Designing a nanobody against a bacterial ester cyclase

The target is a bacterial ester cyclase, or possibly one domain of it. The site combines a helical stretch near the N-terminus with a strand and nearby loop residues.

Target sequence: MAGTLEIKELARKLYEDFWTEHDDAVADEIIAADFVDHHVPPEYPPGPEGLRRWAANTRGGFPDFKIKIHRIIAEAEWLACHIEFGGTHTGDFNGIAPTGQYAGAQAISIFRVSEGQFIESWEFADVPGFLEPLGMVLSPVDG

Starting nanobody, the first working design: QVQLVESGGGLVQPGRSLRLSCAASGYISDESLYAWYRQAPGKQRELVASIDGYDDADYADSVKGRFTISRDNGKNTVYLQMNSLKPEDTAVYYCNVDRKKYWGQGTQVTVSS

Backbone model:
């Protein structure tokens, strides 16, 4: 069983090496081939390829996109990560033309780890807070 | 730019203690990860202990219960208290900040009769 030292290092590789430093090959090291990301749209493939495509889409809109780790909690095969992410909106992002605005938000991600790799994840992010600087707001449903 | 200087290494008998110190010059974020690594002859460098900006410490299984990492934010200093030293702990110990960013030059710890 991997200790908390090793499991926390996986999260640091994901957020610092892969996401922030753009070391895309790290995904093959830390992401299982059958990795299930419960928050990524189903058209993305499983495993490292899905992660790289998700990151490429994000960086297309936000070339300076970075993720900062606030806290990592580990217990047995589980990780909980409190993160803050963001970048400057200088490219097209999901149909939203560049606004030049900084967009950022916080999230909590939960991971399950097996044999030194992420096998499953969930993420809960402040999506409204991320989108509001881009000109998107939540509106009530009429009624 | 940051410089890390380790001290406190030496030759000790099995069962004794040493305390390593690592002083950082320059700016280090309160949120930075401090770590100690070690490298024995003919072996790869291994992570021994880490402490984050919230003072959450983690340890390799081989040192858990014997080593304690701590830090003093007022002095930009991190420590490794090494108790119950074994010959297997013989290595060069390196101070590290933020994983790949900053490394010290190392201090030798030798545990021998």
């Amino acid at each position: 069983m991997a200790g908390t030292l090793e499991i926390k290092e996986l999260a640091r590789k994901l957020y610092e090496d892969f996401w922030t430093e753009h070391d895309d090959a790290v995904a093959d090291e830390i992401i299982a081939a059958d990795f299930v990301d419960h928050h990524v749209p189903p058209e993305y493939p499983p495993g490292p390829e899905g992660l790289r495509r998700w990151a490429a889409n994000t960086r297309g809109g936000f070339p300076d996109f970075k993720i900062k780790i606030h806290r990592i909690i580990a217990e047995a095969e589980w990780l909980a990560c409190h993160i803050e992410f963001g970048g400057t909106h200088t490219g097209d992002f999901n149909g939203i033309a560049p606004t030049g605005q900084y967009a950022g938000a916080q999230a909590i991600s939960i991971f399950r780890v097996s044999e030194g790799q992420f096998i499953e994840s969930w993420e809960f992010a402040d999506v409204p807070g991320f989108l509001e600087p881009l000109g998107m707001v939540l509106s009530p449903v009429d009624g | 730019q940051v410089q890390l200087v380790e001290s406190g290494g030496g030759l000790v008998q099995p069962g004794r203690s040493l305390r390593l110190s690592c002083a950082a010059s320059g700016y280090i974020s309160d949120e930075s990860l401090y770590a100690w690594y070690r490298q024995a002859p003919g072996k790869q460098r291994e992570l021994v202990a880490s402490i984050d900006g919230y003072d959450d410490a983690d340890y390799a299984d081989s040192v858990k219960g014997r080593f304690t990492i701590s830090r003093d934010n007022g002095k930009n200093t991190v420590y490794l208290q090494m108790n119950s030293l074994k010959p297997e702990d013989t290595a060069v110990y390196y101070c590290n900040v933020d994983r790949k960013k900053y490394w010290g030059q190392g201090t030798q710890v030798t545990v021998s009769s």

Numbering runs sequentially along each chain, without an antibody scheme. All structures are modelled, and every effect reported is a computed estimate of interface quality, not a measurement.

1. Is the L33Q, R99P mutant predicted to bind worse than the working design? Yes, far worse. In the starting nanobody, L33 of CDR1 packs against target R12, while R99 of CDR3 forms salt bridges with target E9, E16 and D17. The mutant has no reliable pose. Proline cannot replace those charge pairs, but either mutation could be responsible.

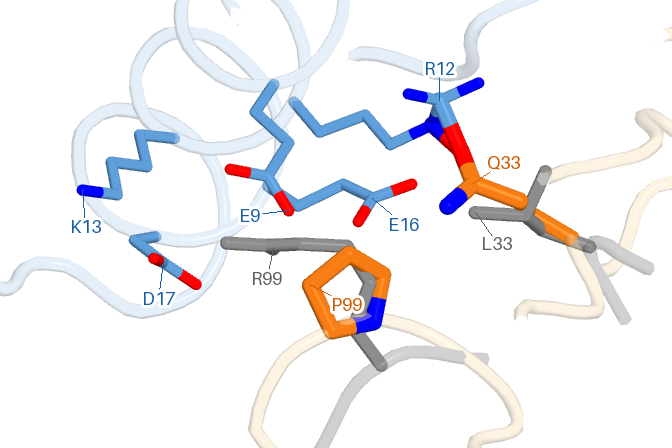
R99P and L33Q near target E9, R12, K13, E16 and D17, with old side chains gray, new ones orange and target residues blue. The close-ups each come from a single predicted structure, whose polar contacts are dashed; only those that persist from model to model count as bonds in the text.

2. What is the likely effect of Y54F with Y59A? A predicted gain in binding, so both CDR2 mutations enter the working design. Y54 rests against target H70 and R71, whereas F54 keeps only R71. Position 59 grazes target L5 either way. Binder D58 gains a hydrogen bond to the L5 backbone and loses its packing against target K8. That bond may help, but neither mutation can be credited alone.

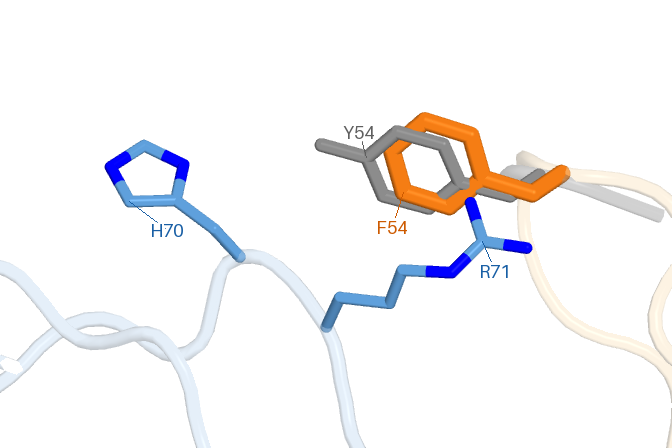
Y54F beside target H70 and R71.

3. What is the verdict on S50I with R99H? Unfavourable, with weaker predicted binding. In CDR2, I50 adds packing against target L5 and R12. H99 hydrogen-bonds to target E16 and D17 but loses all three of arginine's salt bridges, and binder K100 loses its own to D17. The added packing probably cannot repay the lost charge pairing.

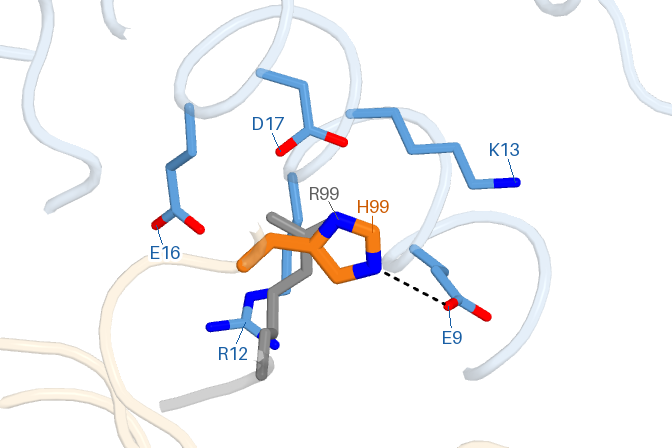
R99H among target E9, R12, K13, E16 and D17.

4. Does F54N weaken predicted binding? No, it improves it, and N54 joins the working design. Asparagine still packs against target R71 and adds a hydrogen bond to the backbone of target H70. A small, neutral amide seems to suit the exposed strand backbone better than a ring that cannot make this bond.

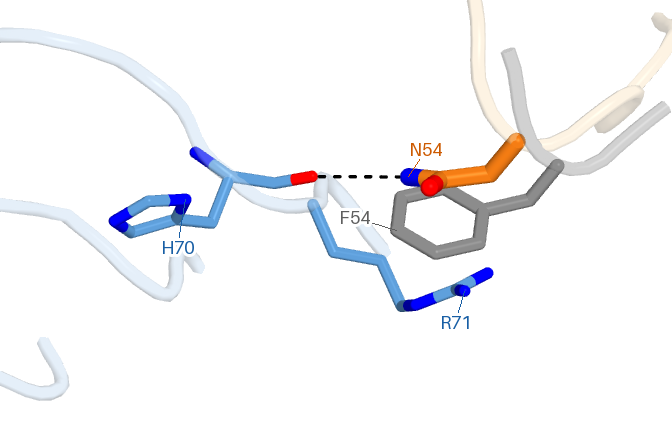
F54N beside target H70 and R71.

5. What should we expect from S50G with D56E? A likely loss in binding. Position 50 still only brushes target L5, and E56 in CDR2 keeps the salt bridge to target R71. However, binder D58 loses its hydrogen bonds to target T4 and L5, and framework K64 loses one to T4. The longer acid or the more flexible glycine may unsettle CDR2.

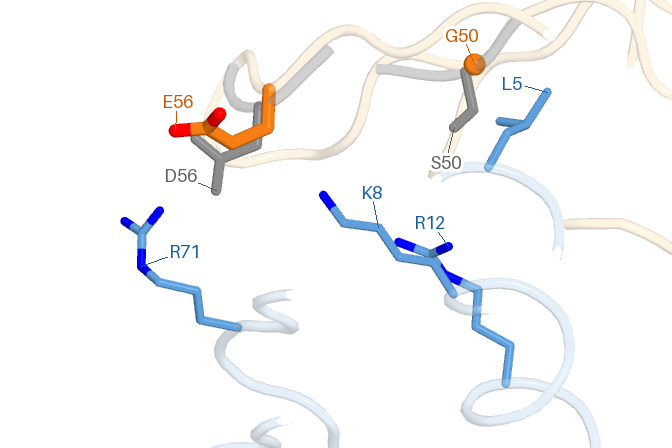
D56E and S50G with target L5, K8, R12 and R71.

6. How does L33I fare? Very unfavourably, with much weaker predicted binding. Isoleucine still packs against target R12, and binder D52 gains a salt bridge to that arginine. Yet binder D58 loses its hold on target T4 and the L5 backbone. Branching closer to the main chain may change how the nanobody sits.

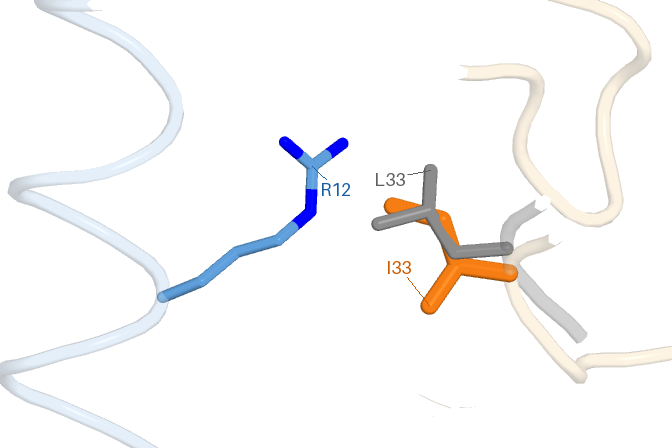
L33I against target R12.

7. Is the N54D, A59Y mutant a poorer binder than the working design? Yes, it is predicted to be far poorer. D54 trades the hydrogen bond with target H70 for salt bridges to target K8 and R71, while Y59 makes no stable contact. The pose moves, breaking three binder-to-target contacts: E31 with K68, framework L47 with L5, and D56 with R71. This mutant alone cannot tell us which mutation causes the move.

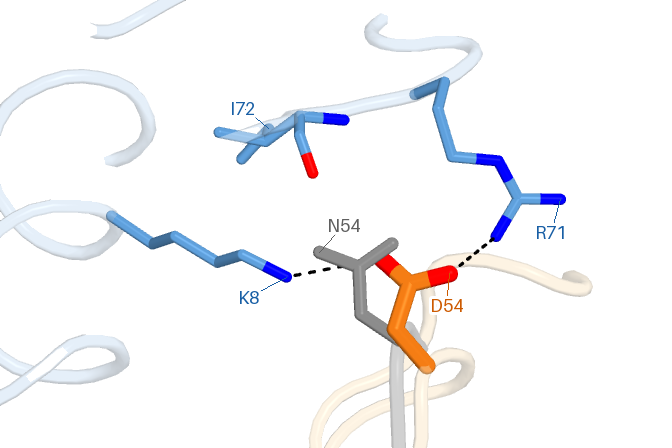
N54D with target K8, R71 and I72, the old binder overlaid on the new pose.

8. What is L33D likely to do? It causes a large predicted loss in binding. Aspartate replaces leucine's packing on target R12 with a salt bridge, but also lies close to the negative target E16. Repulsion may contribute, although the loss with uncharged isoleucine suggests that leucine's shape matters too.

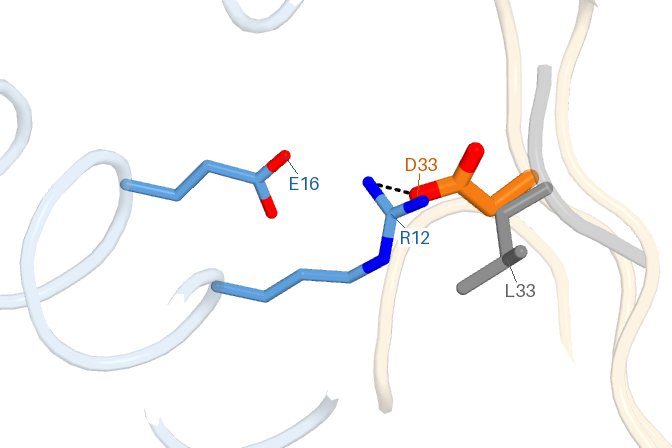
L33D near target R12 and E16.

9. What is the verdict on N54D with D56L? Unfavourable: predicted binding falls. D54 gives up the bond to the target H70 backbone and pairs with target R71. L56 cannot form that salt bridge and only skims target K8 and I72. In effect, one charge pair is relocated and a hydrogen bond is lost.

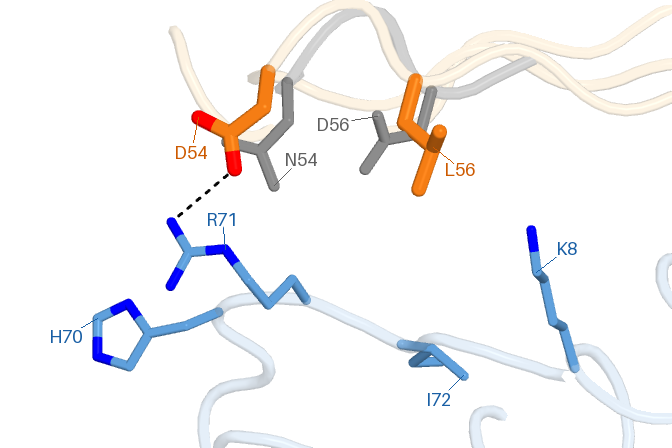
N54D and D56L with target K8, H70, R71 and I72.

10. Does S50M with N54E bind worse in the model? Yes, much worse. M50 packs against target L5, which serine hardly reaches. E54, however, makes only glancing contact with target H70 and R71. Losing asparagine's hydrogen bond and packing is a plausible cause, though methionine's bulk may share the blame.

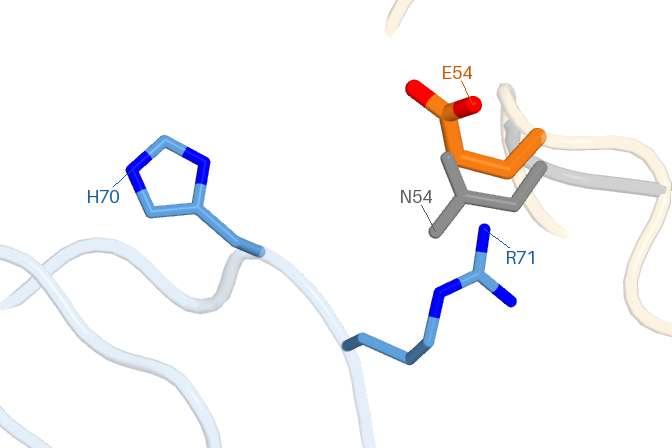
N54E near target H70 and R71.

11. What is the likely effect of N54D alone? A large predicted drop in binding. The salt bridges to target K8 and R71, the displaced pose and the broken contacts of mutant 7 all recur, so A59Y is not needed to produce them. Aspartate lacks asparagine's side-chain hydrogen-bond donor, and it may compete with binder D56 for R71. That would fit the milder loss in mutant 9, where D56 is absent.

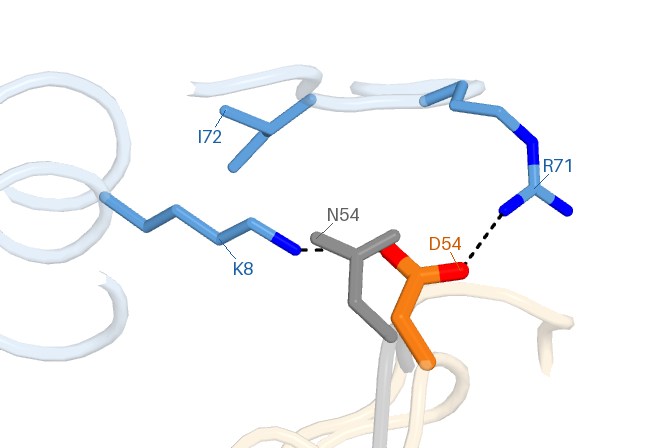
N54D with target K8, R71 and I72, the old binder superimposed on the new pose.

12. How does D58S turn out? Very unfavourably for predicted binding. D58 hydrogen-bonds to target T4 and the L5 backbone, packs against both residues and forms a salt bridge with target K8. Serine keeps just a faint touch on L5. The pose shifts, and binder E31, L47 and N54 lose their links to target K68, L5 and H70, respectively. D58 appears to anchor the whole arrangement.

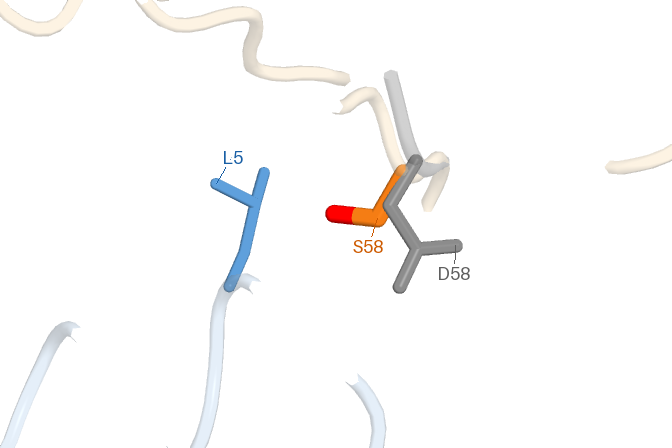
D58S near target L5, the old binder overlaid on the new pose.

13. Is D58E expected to bind worse than the working design? Yes, far worse. Glutamate packs against target G3 and L5 and bonds to the T4 and L5 backbone, but misses the salt bridge to target K8. The pose shifts, with the same losses elsewhere as for serine. Charge alone seems insufficient, and aspartate's length probably lets it engage the start of the helix and K8 together.

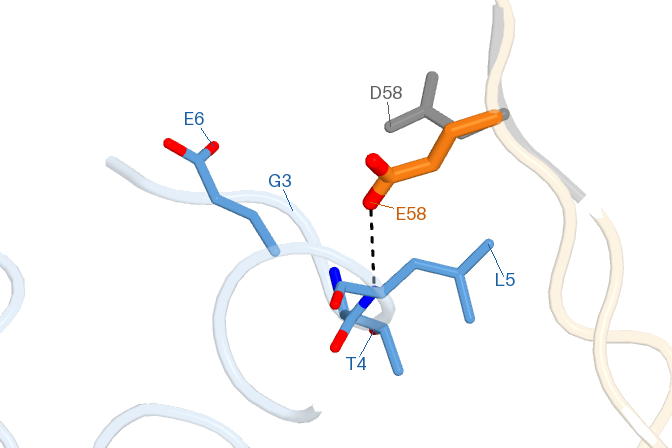
D58E with target G3, T4, L5 and E6, the old binder superimposed on the new pose.

14. What should we expect from D56Q with A59L? Likely a loss in binding. Neutral Q56 gives up the salt bridge to target R71, and L59, like alanine, scarcely meets target L5. Binder D58 and K64 also lose hydrogen bonds to target L5 and T4, respectively. The missing charge pair is a reasonable suspect, but its effect is not isolated.

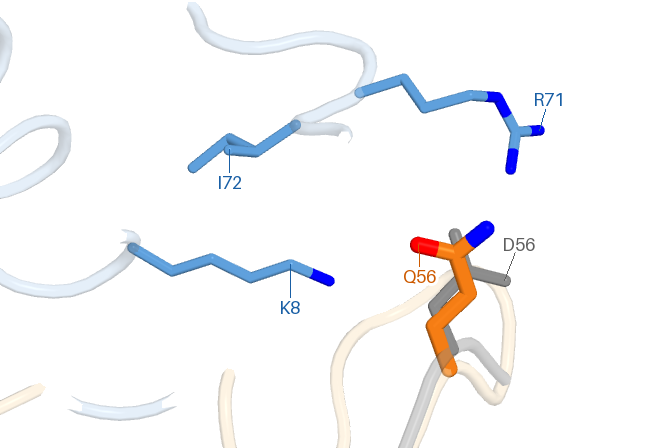
D56Q near target K8, R71 and I72.

15. What is the verdict on L33T with A59Y? Strongly unfavourable, with much weaker predicted binding. T33 hydrogen-bonds to target R12 instead of packing against it, and Y59 only grazes target L5. As with L33I, binder D52 pairs with R12 while D58 loses target T4 and the L5 backbone. Threonine branches like isoleucine, which hints at a shared cause, though A59Y may contribute.

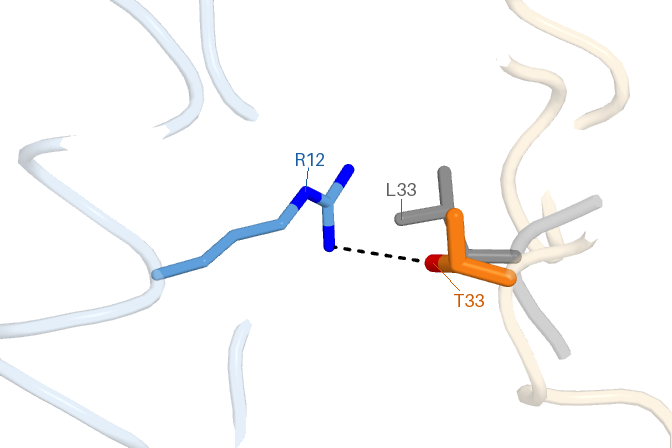
L33T beside target R12.

The best design overall is mutant 4, which differs from the start by Y54N and Y59A. It has better predicted binding and a confidently modelled interface.

Final sequence: QVQLVESGGGLVQPGRSLRLSCAASGYISDESLYAWYRQAPGKQRELVASIDGNDDADAADSVKGRFTISRDNGKNTVYLQMNSLKPEDTAVYYCNVDRKKYWGQGTQVTVSS

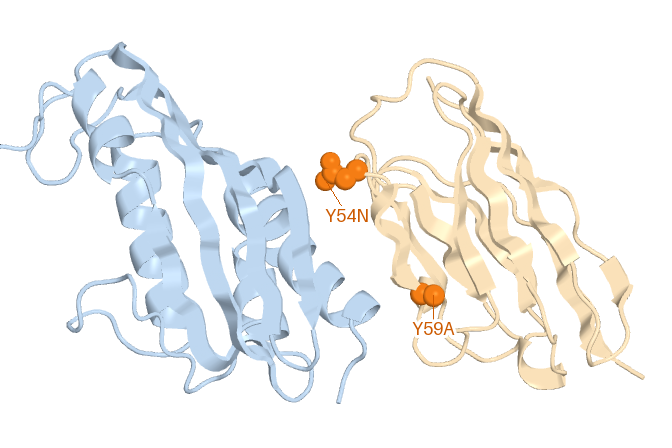
The final complex, with the target pale blue, the binder pale orange and side chains that differ from the start as orange spheres.

For this target, the predictions favour a binder with aspartate at 58 to engage target T4, L5 and K8, and leucine at 33 to pack against target R12. Along the strand, they favour neutral asparagine at 54 for the H70 backbone, with binder D56 and E31 pairing with target R71 and K68. Binder R99 and K100 supply positive charge to the target's acidic E9, E16 and D17, while framework L47 and K64 support the contact at L5 and T4. Serine at 50 and alanine at 59 are worth keeping, though they were only changed alongside other positions.

The predictions disfavour acids at 33 or 54, branching near the backbone at 33, and replacing D58 even with glutamate. Mutants that remove the charge at 56 or 99 also fare worse. Above all, a new salt bridge is a poor trade when it displaces the contacts that hold the pose.